The target was a peptidase S24/S26A/S26B/S26C domain-containing protein from a Bacteroidota bacterium. Its site consisted mainly of loops and strands, with exposed phenylalanines among polar and charged side chains. The binder was a helical minibinder of 82 residues. All structures were predicted, and the binding outcomes were computed from them rather than measured.

Target sequence: MMANDPGTRLPAGAKPVRMIPVLGQVPAGIPEVKEQDIIDYVALPDAPDNSFALVVQGESMTGSNIQHGDYVIFVPKSDIKPGDVVVALNEFNAAMVKQYMLKDGQPWLISTNPAFPSFQVNGAYRVVGKVVDVVRRIKV

Starting binder: QKEEKERYKAVLEMLKELEEELFEEVLKRGFQEVYREYGKIILKKFKGKSKFEQQQALIELQNALERLQGRKEREERRRRRQ

Predicted complex (target, then binder):
Amino acid sequence: MMANDPGTRLPAGAKPVRMIPVLGQVPAGIPEVKEQDIIDYVALPDAPDNSFALVVQGESMTGSNIQHGDYVIFVPKSDIKPGDVVVALNEFNAAMVKQYMLKDGQPWLISTNPAFPSFQVNGAYRVVGKVVDVVRRIKV
Amino acid sequence: QKEEKERYKAVLEMLKELEEELFEEVLKRGFQEVYREYGKIILKKFKGKSKFEQQQALIELQNALERLQGRKEREERRRRRQ
Repeated sequence: MMANDPGTRLPAGAKPVRMIPVLGQVPAGIPEVKEQDIIDYVALPDAPDNSFALVVQGESMTGSNIQHGDYVIFVPKSDIKPGDVVVALNEFNAAMVKQYMLKDGQPWLISTNPAFPSFQVNGAYRVVGKVVDVVRRIKV
Repeated sequence: QKEEKERYKAVLEMLKELEEELFEEVLKRGFQEVYREYGKIILKKFKGKSKFEQQQALIELQNALERLQGRKEREERRRRRQ
């Protein structure tokens, strides 16, 4: 039996919880997401309406406390600034999380784990989104 | 799925078994050319599998080759100090 829960109705002034789609792959060149791209959802208040999530795979960003298994929440954006954490696609459209920086006026994708290299942005890499939050589920 | 997890583990095992061979390739041909060659092999092997599985495998290849590129750069810095 499922009773109506008064807590499911938001009080005046409260922000709604948004269900952020977690993507198994990021569409190249098109911002629209198809149902088959979605592998999960994360409930998160205050996320932008056009937010998406990825599960972090690997250790390249541990210097920013972004760990394997974390969710990065990102928005598709073209106004990237130095210091932003971004989602980038490589030539096979595999999605990576890196820090965007300028070195001598040139754009670079930085791994914040020093065991991993940094890459100058070139034709093999394309920035497709800006990370706006990181979410970690604690398993007990 | 169980099959999906087994295929993922097989990629990790392959990359570990090939580590020194991949390092030699990175030294000789450079990161991007090696990634392109092995990325094509992965995509052929995973033909018909989900986009998620293909992404996982391509990301692991990227991670493995990134570590080897980092090793190459550290060894180059060491030689310049001699």

The starting design served as the first running best, and all mutations were in the binder. Variant 1 combined Arg36→Val, Gln55→Phe and Gln56→Leu. Arg36 had formed a salt bridge with target Glu91, while the glutamines had met target Gln25 and Gln57, respectively. The variant lost much of its predicted affinity. It could not be placed reliably on the target, possibly because three polar contact residues had become hydrophobic.

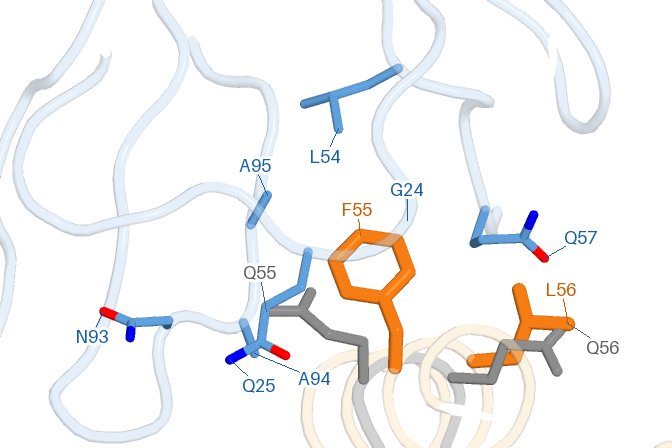
Gln55→Phe and Gln56→Leu near target Gln25 and Gln57, with old side chains gray, new ones orange and target residues blue. Each close-up shows one of several predicted models, with close polar atoms joined by dashes; the text follows the consensus of the predictions, so the two can differ.

Variant 2 carried Glu73→Gln and Arg74→Tyr, at helix 3 positions that had only grazed target Pro117 and Ala115. These mutations were predicted to make binding far worse. Gln73 still grazed target Pro117 and Tyr74 had no stable partner, changes too small to explain the loss.

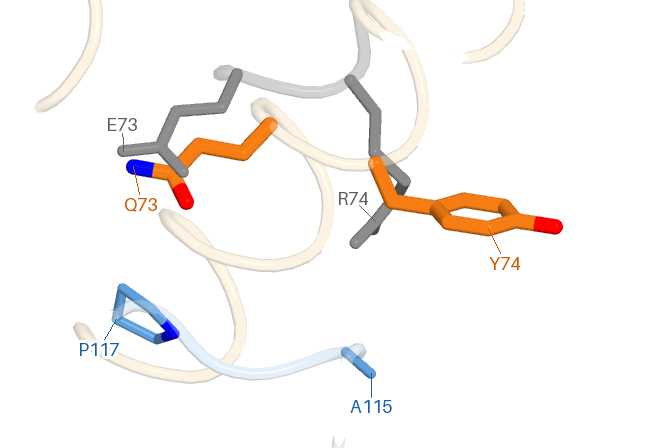
Glu73→Gln and Arg74→Tyr near target Ala115 and Pro117.

Variant 3 introduced Arg36→His and Gln56→His, replacing partners of target Glu91 and Gln57. Afterwards, the binder was expected to bind about as before. Each histidine hydrogen-bonded to its predecessor's partner, which may have offset the missing salt bridge.

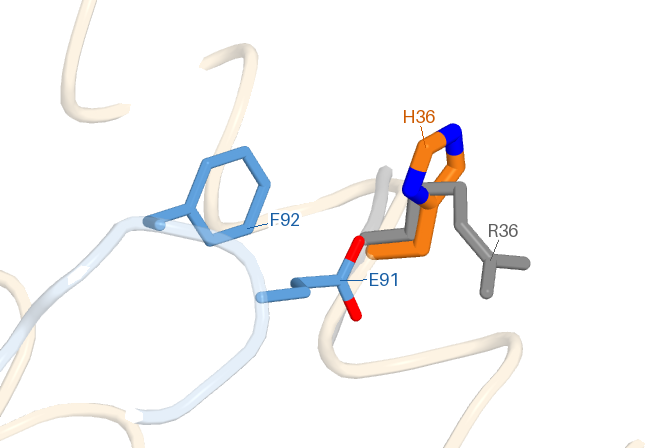
Arg36→His near target Glu91 and Phe92.

Variant 4 paired Gly39→Ser in helix 2 with Gln55→Ser in helix 3. The glycine had scarcely reached target Phe92, and the glutamine had rested against target Gln25. The variant gained predicted affinity and became the running best. Ser39 and binder Arg36 now packed against target Phe92, although binder Leu58 no longer did. Ser55 only brushed target Gly24 and Gln25, and binder Ile59 reached target Ala94. The helices may have settled more favorably, but neither mutation was tested alone.

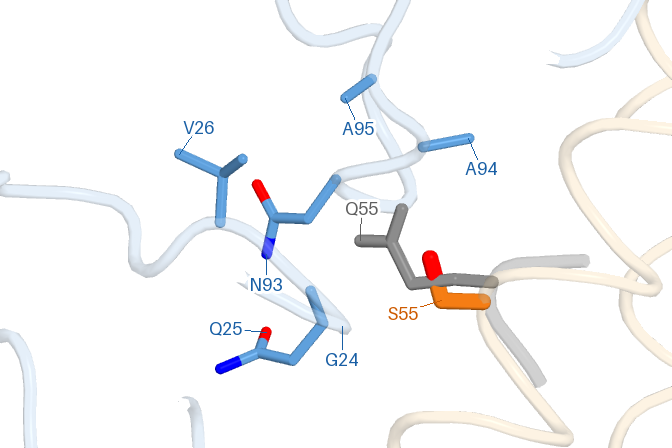
Gln55→Ser near target Gly24, Gln25 and Ala94.

Variant 5 comprised Glu3→Pro, away from the interface, Ser39→Gly, against target Phe92, and Gln56→Arg, whose backbone had bonded to target Gln57. The mutations made little difference to modelled binding and were not kept. The backbone bond persisted, and target Phe92 regained binder Leu58 while losing close contact with positions 36 and 39. This suggested that Ser39 was not essential.

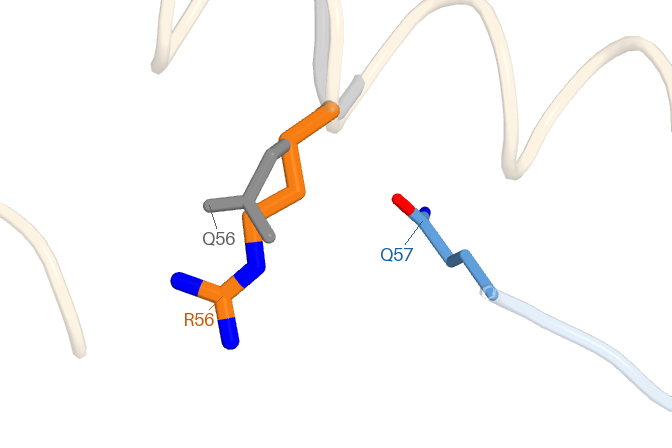
Gln56→Arg near target Gln57.

Variant 6 combined Phe31→Leu, Glu66→Ile and Arg67→Phe. The original residues had together covered target Phe116, Pro117 and Phe119, and Glu66 had formed a salt bridge with target Lys98. After these changes, the binder was expected to bind far more loosely. No dependable binding mode emerged, perhaps partly because isoleucine cannot pair with a lysine's charge.

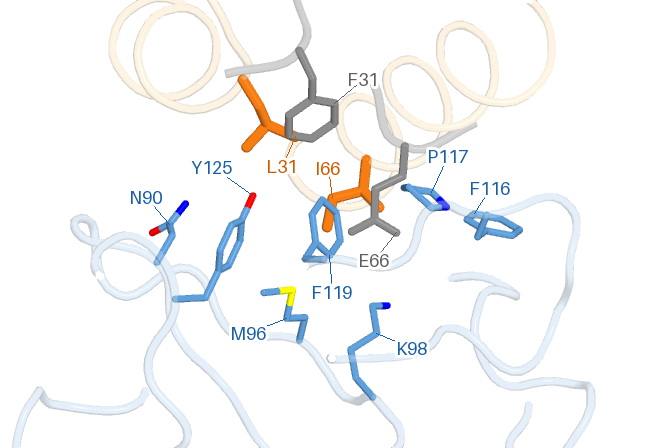
Glu66→Ile and Phe31→Leu near target Lys98, Phe116 and Phe119.

Variant 7 carried Gln56→Tyr, Asn63→Gln and Glu73→Thr. The first two positions had hydrogen-bonded to target Gln57, Asn63 to its backbone, while Glu73 had grazed target Pro117. Predicted affinity fell sharply. Tyr56 kept its bond and binder Lys51 gained a salt bridge to target Asp37, but Gln63 lay against target Gly58 without the backbone bond. Its extra methylene may have displaced the amide.

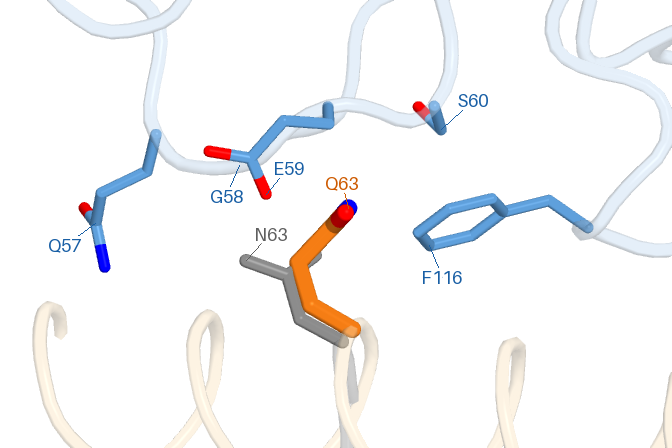
Asn63→Gln near target Gln57 and Gly58.

Variant 8 introduced Val26→Ile, Tyr35→Arg and Lys51→Arg, one in each helix. Val26 had lacked a stable target contact, Tyr35 had engaged target Asn90 and Phe92, and Lys51 had rested on target Gln25. The mutations were predicted to improve binding, and all three joined the running best. Arg35 formed a salt bridge with target Glu91, Arg51 hydrogen-bonded to target Gln25, and Ile26 stayed off the interface. Binder Leu58 also returned to target Phe92. The new polar interactions plausibly contributed, though their shares were unresolved.

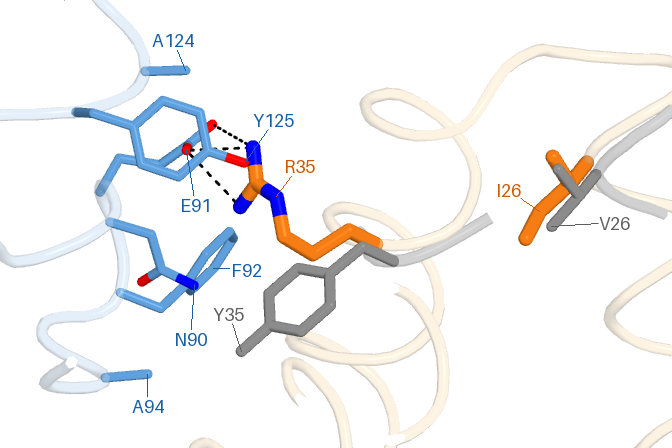
Tyr35→Arg and Val26→Ile, shown with target Asn90, Glu91 and Phe92.

Variant 9 comprised Arg35→Asn, Leu43→Arg and Gln62→Thr. Arg35 had paired with target Glu91, Leu43 had touched target Phe92, and Gln62 had met target Asn90 and Met96. The resulting binder was expected to bind more loosely. Arg43 and Thr62 preserved their contacts, but the salt bridge at position 35 disappeared and binder Gln32 released target Tyr125. Asparagine, short and neutral, was probably a poor substitute.

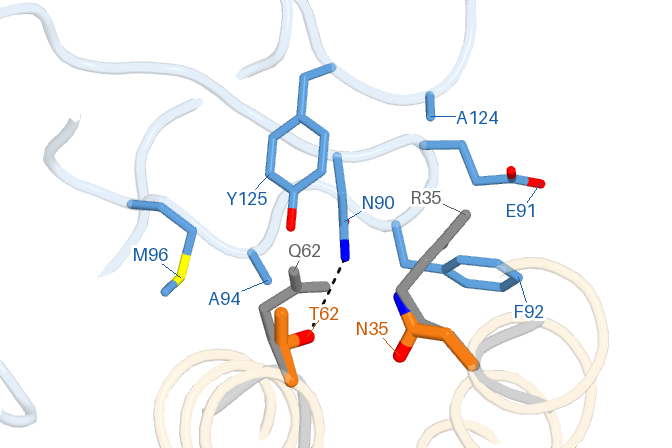
Gln62→Thr and Arg35→Asn near target Asn90, Glu91 and Met96.

Variant 10 combined Arg35→His, Ser39→Tyr and Glu73→Trp, at positions that had met target Glu91, Phe92 and, marginally, Pro117. The variant suffered a large loss of predicted affinity. Its placement was uncertain, so crowding of target Phe92 and loss of a salt bridge remained only possible causes.

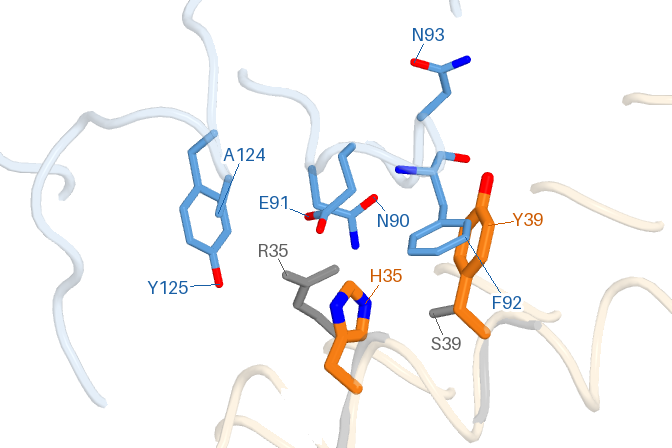
Arg35→His and Ser39→Tyr near target Glu91 and Phe92, overlaid on the earlier design's pose.

Variant 11 carried Phe31→Met, Ser55→Tyr and Glu66→Gln, replacing partners of target Phe119, Gln25 and Lys98, respectively. These made computed binding far worse, with no well-defined complex. Neutralizing the glutamate, removing the ring at position 31 or adding bulk at position 55 could each have contributed.

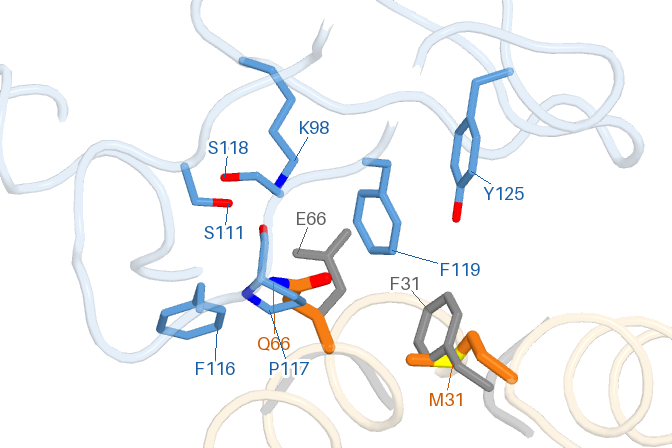
Glu66→Gln and Phe31→Met near target Lys98 and Phe119, overlaid on the earlier design's pose.

Variant 12 introduced Leu43→Tyr and Leu58→Phe, both at contacts with target Phe92, and Glu73→Tyr at the edge of target Pro117. Afterwards, much looser binding was expected. Phe58 packed against target Phe92 and Ala94, and Tyr73 against target Pro117. However, binder positions 36, 40 and 43 all left target Phe92, and Arg36 lost its salt bridge. The larger rings may have pushed helix 2 away.

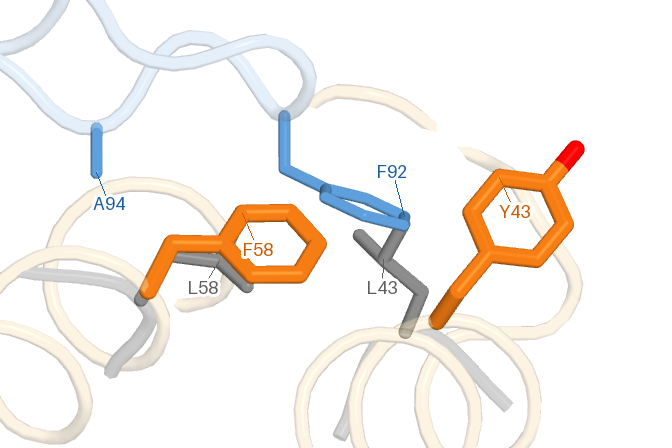
Leu58→Phe and Leu43→Tyr near target Phe92 and Ala94.

Variant 13 paired Arg35→Tyr with Arg67→Met, where the arginines had contacted target Glu91 and Phe116. Predicted affinity dropped steeply. Tyr35 resumed its contacts with target Asn90 and Phe92 in place of the salt bridge, Met67 stayed on target Phe116, and binder Lys40 left target Phe92. Losing either positive charge might have mattered.

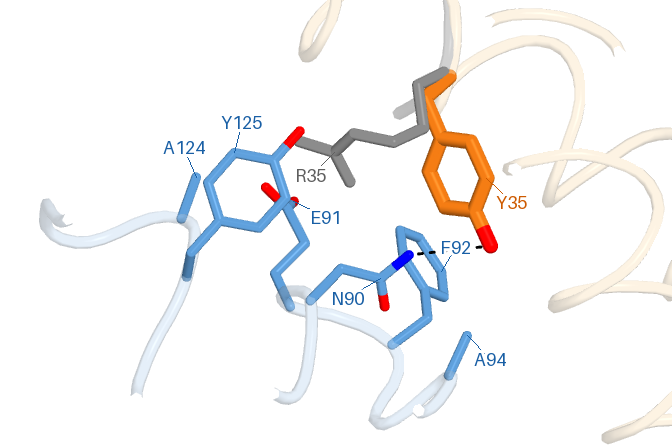
Arg35→Tyr near target Asn90, Glu91 and Phe92.

Variant 14 comprised Phe52→Tyr, at a contact with target Gly24 and Ile39, and Glu66→Lys, opposite target Lys98. The pair was predicted to weaken binding greatly, and no trustworthy arrangement was found. Repulsion between the lysines was a plausible cause, although the added hydroxyl could not be excluded.

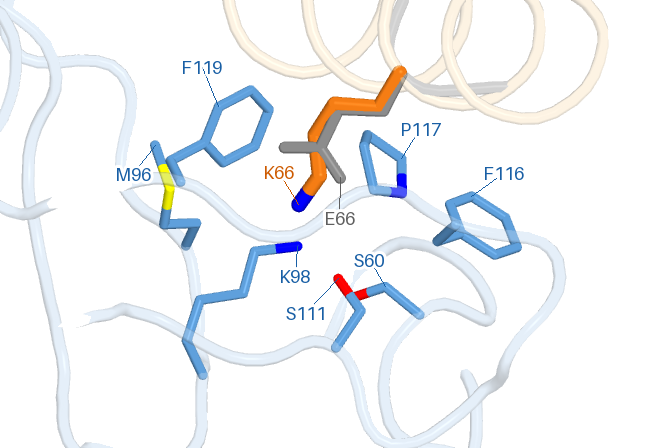
Glu66→Lys near target Lys98, Phe116 and Phe119, overlaid on the earlier design's pose.

Variant 15 combined Arg36→His, Phe52→Asp and Ser55→Ala. Arg36 had engaged target Glu91 and Phe92, Phe52 target Gly24 and Ile39, and Ser55 target Gln25. The mutated binder was expected to hold far more loosely and could not be positioned with confidence. Because His36 had been tolerated earlier, placing a charged aspartate at a nonpolar contact seemed the likelier problem.

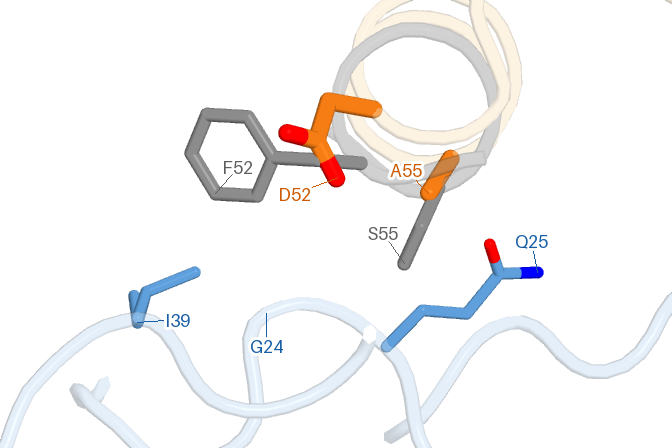
Ser55→Ala and Phe52→Asp near target Gly24, Gln25 and Ile39.

Variant 16 carried Lys5→Glu, off the interface, and Gln56→Arg, where the glutamine had hydrogen-bonded to target Gln57. The variant roughly kept its predicted affinity and was not adopted. Arg56 bonded to the same residue through its backbone, which probably made the side chain less important.

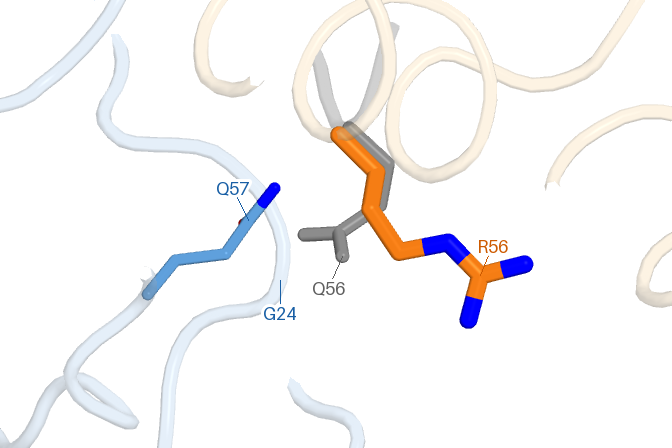
Gln56→Arg near target Gly24 and Gln57.

Variant 17 introduced Glu60→Ile and Gln62→Phe, replacing residues hydrogen-bonded to target Gln57 and Asn90. The mutations made modelled binding far worse and left the complex unresolved. Neither new side chain could form those bonds, which may explain the loss.

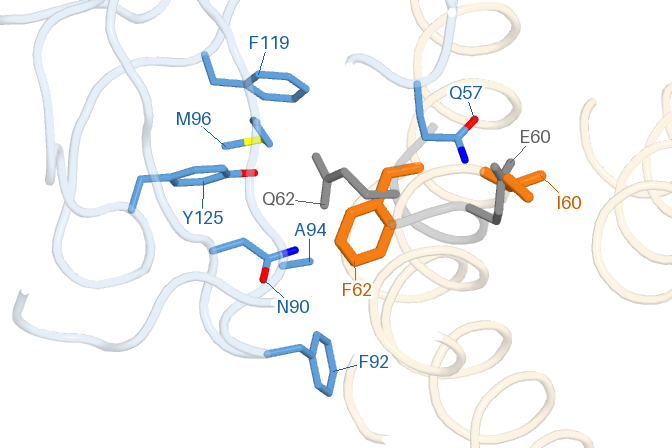
Gln62→Phe and Glu60→Ile near target Gln57, Asn90 and Met96.

The overall best was variant 8, which carried Val26→Ile, Tyr35→Arg, Gly39→Ser, Lys51→Arg and Gln55→Ser. Its interface was confidently modelled, and it was predicted to bind far better than the starting design.

Final binder: QKEEKERYKAVLEMLKELEEELFEEILKRGFQEVRREYSKIILKKFKGKSRFEQSQALIELQNALERLQGRKEREERRRRRQ

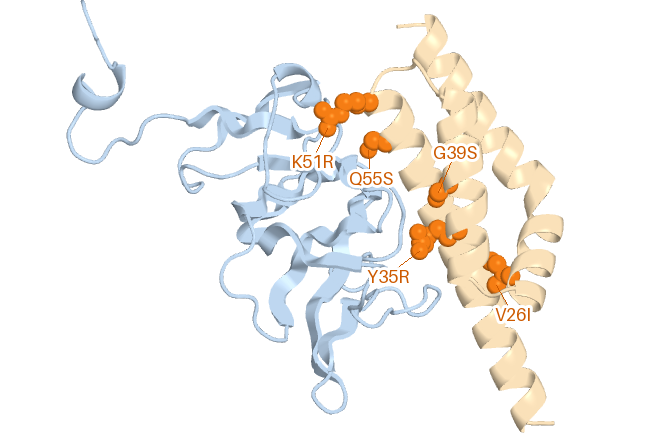
The final complex, with the target pale blue, the binder pale orange and side chains that differ from the start as orange spheres.

Overall, the predictions favored an interface carried by helices 2 and 3. Binder Arg35 and Arg36 supplied positive charge to target Glu91, while a small residue at position 39 and leucines at 43 and 58 accommodated target Phe92. Acidic Glu66 faced target Lys98, and aromatic Phe31 and Phe52 covered target Phe119 and Ile39. Polar side chains at binder positions 32, 51, 60, 62 and 63 provided hydrogen bonds, serine suited position 55, and position 56 accepted glutamine, histidine or arginine.

The predictions disfavored variants that added rings around target Phe92 or at binder position 55, removed the acid at position 66, or made hydrogen-bonding residues hydrophobic. Every variant replacing binder Glu73 also fared far worse, which that residue's slight contact did not explain. Because mutations were always tested in groups, these preferences for individual positions remained inferences.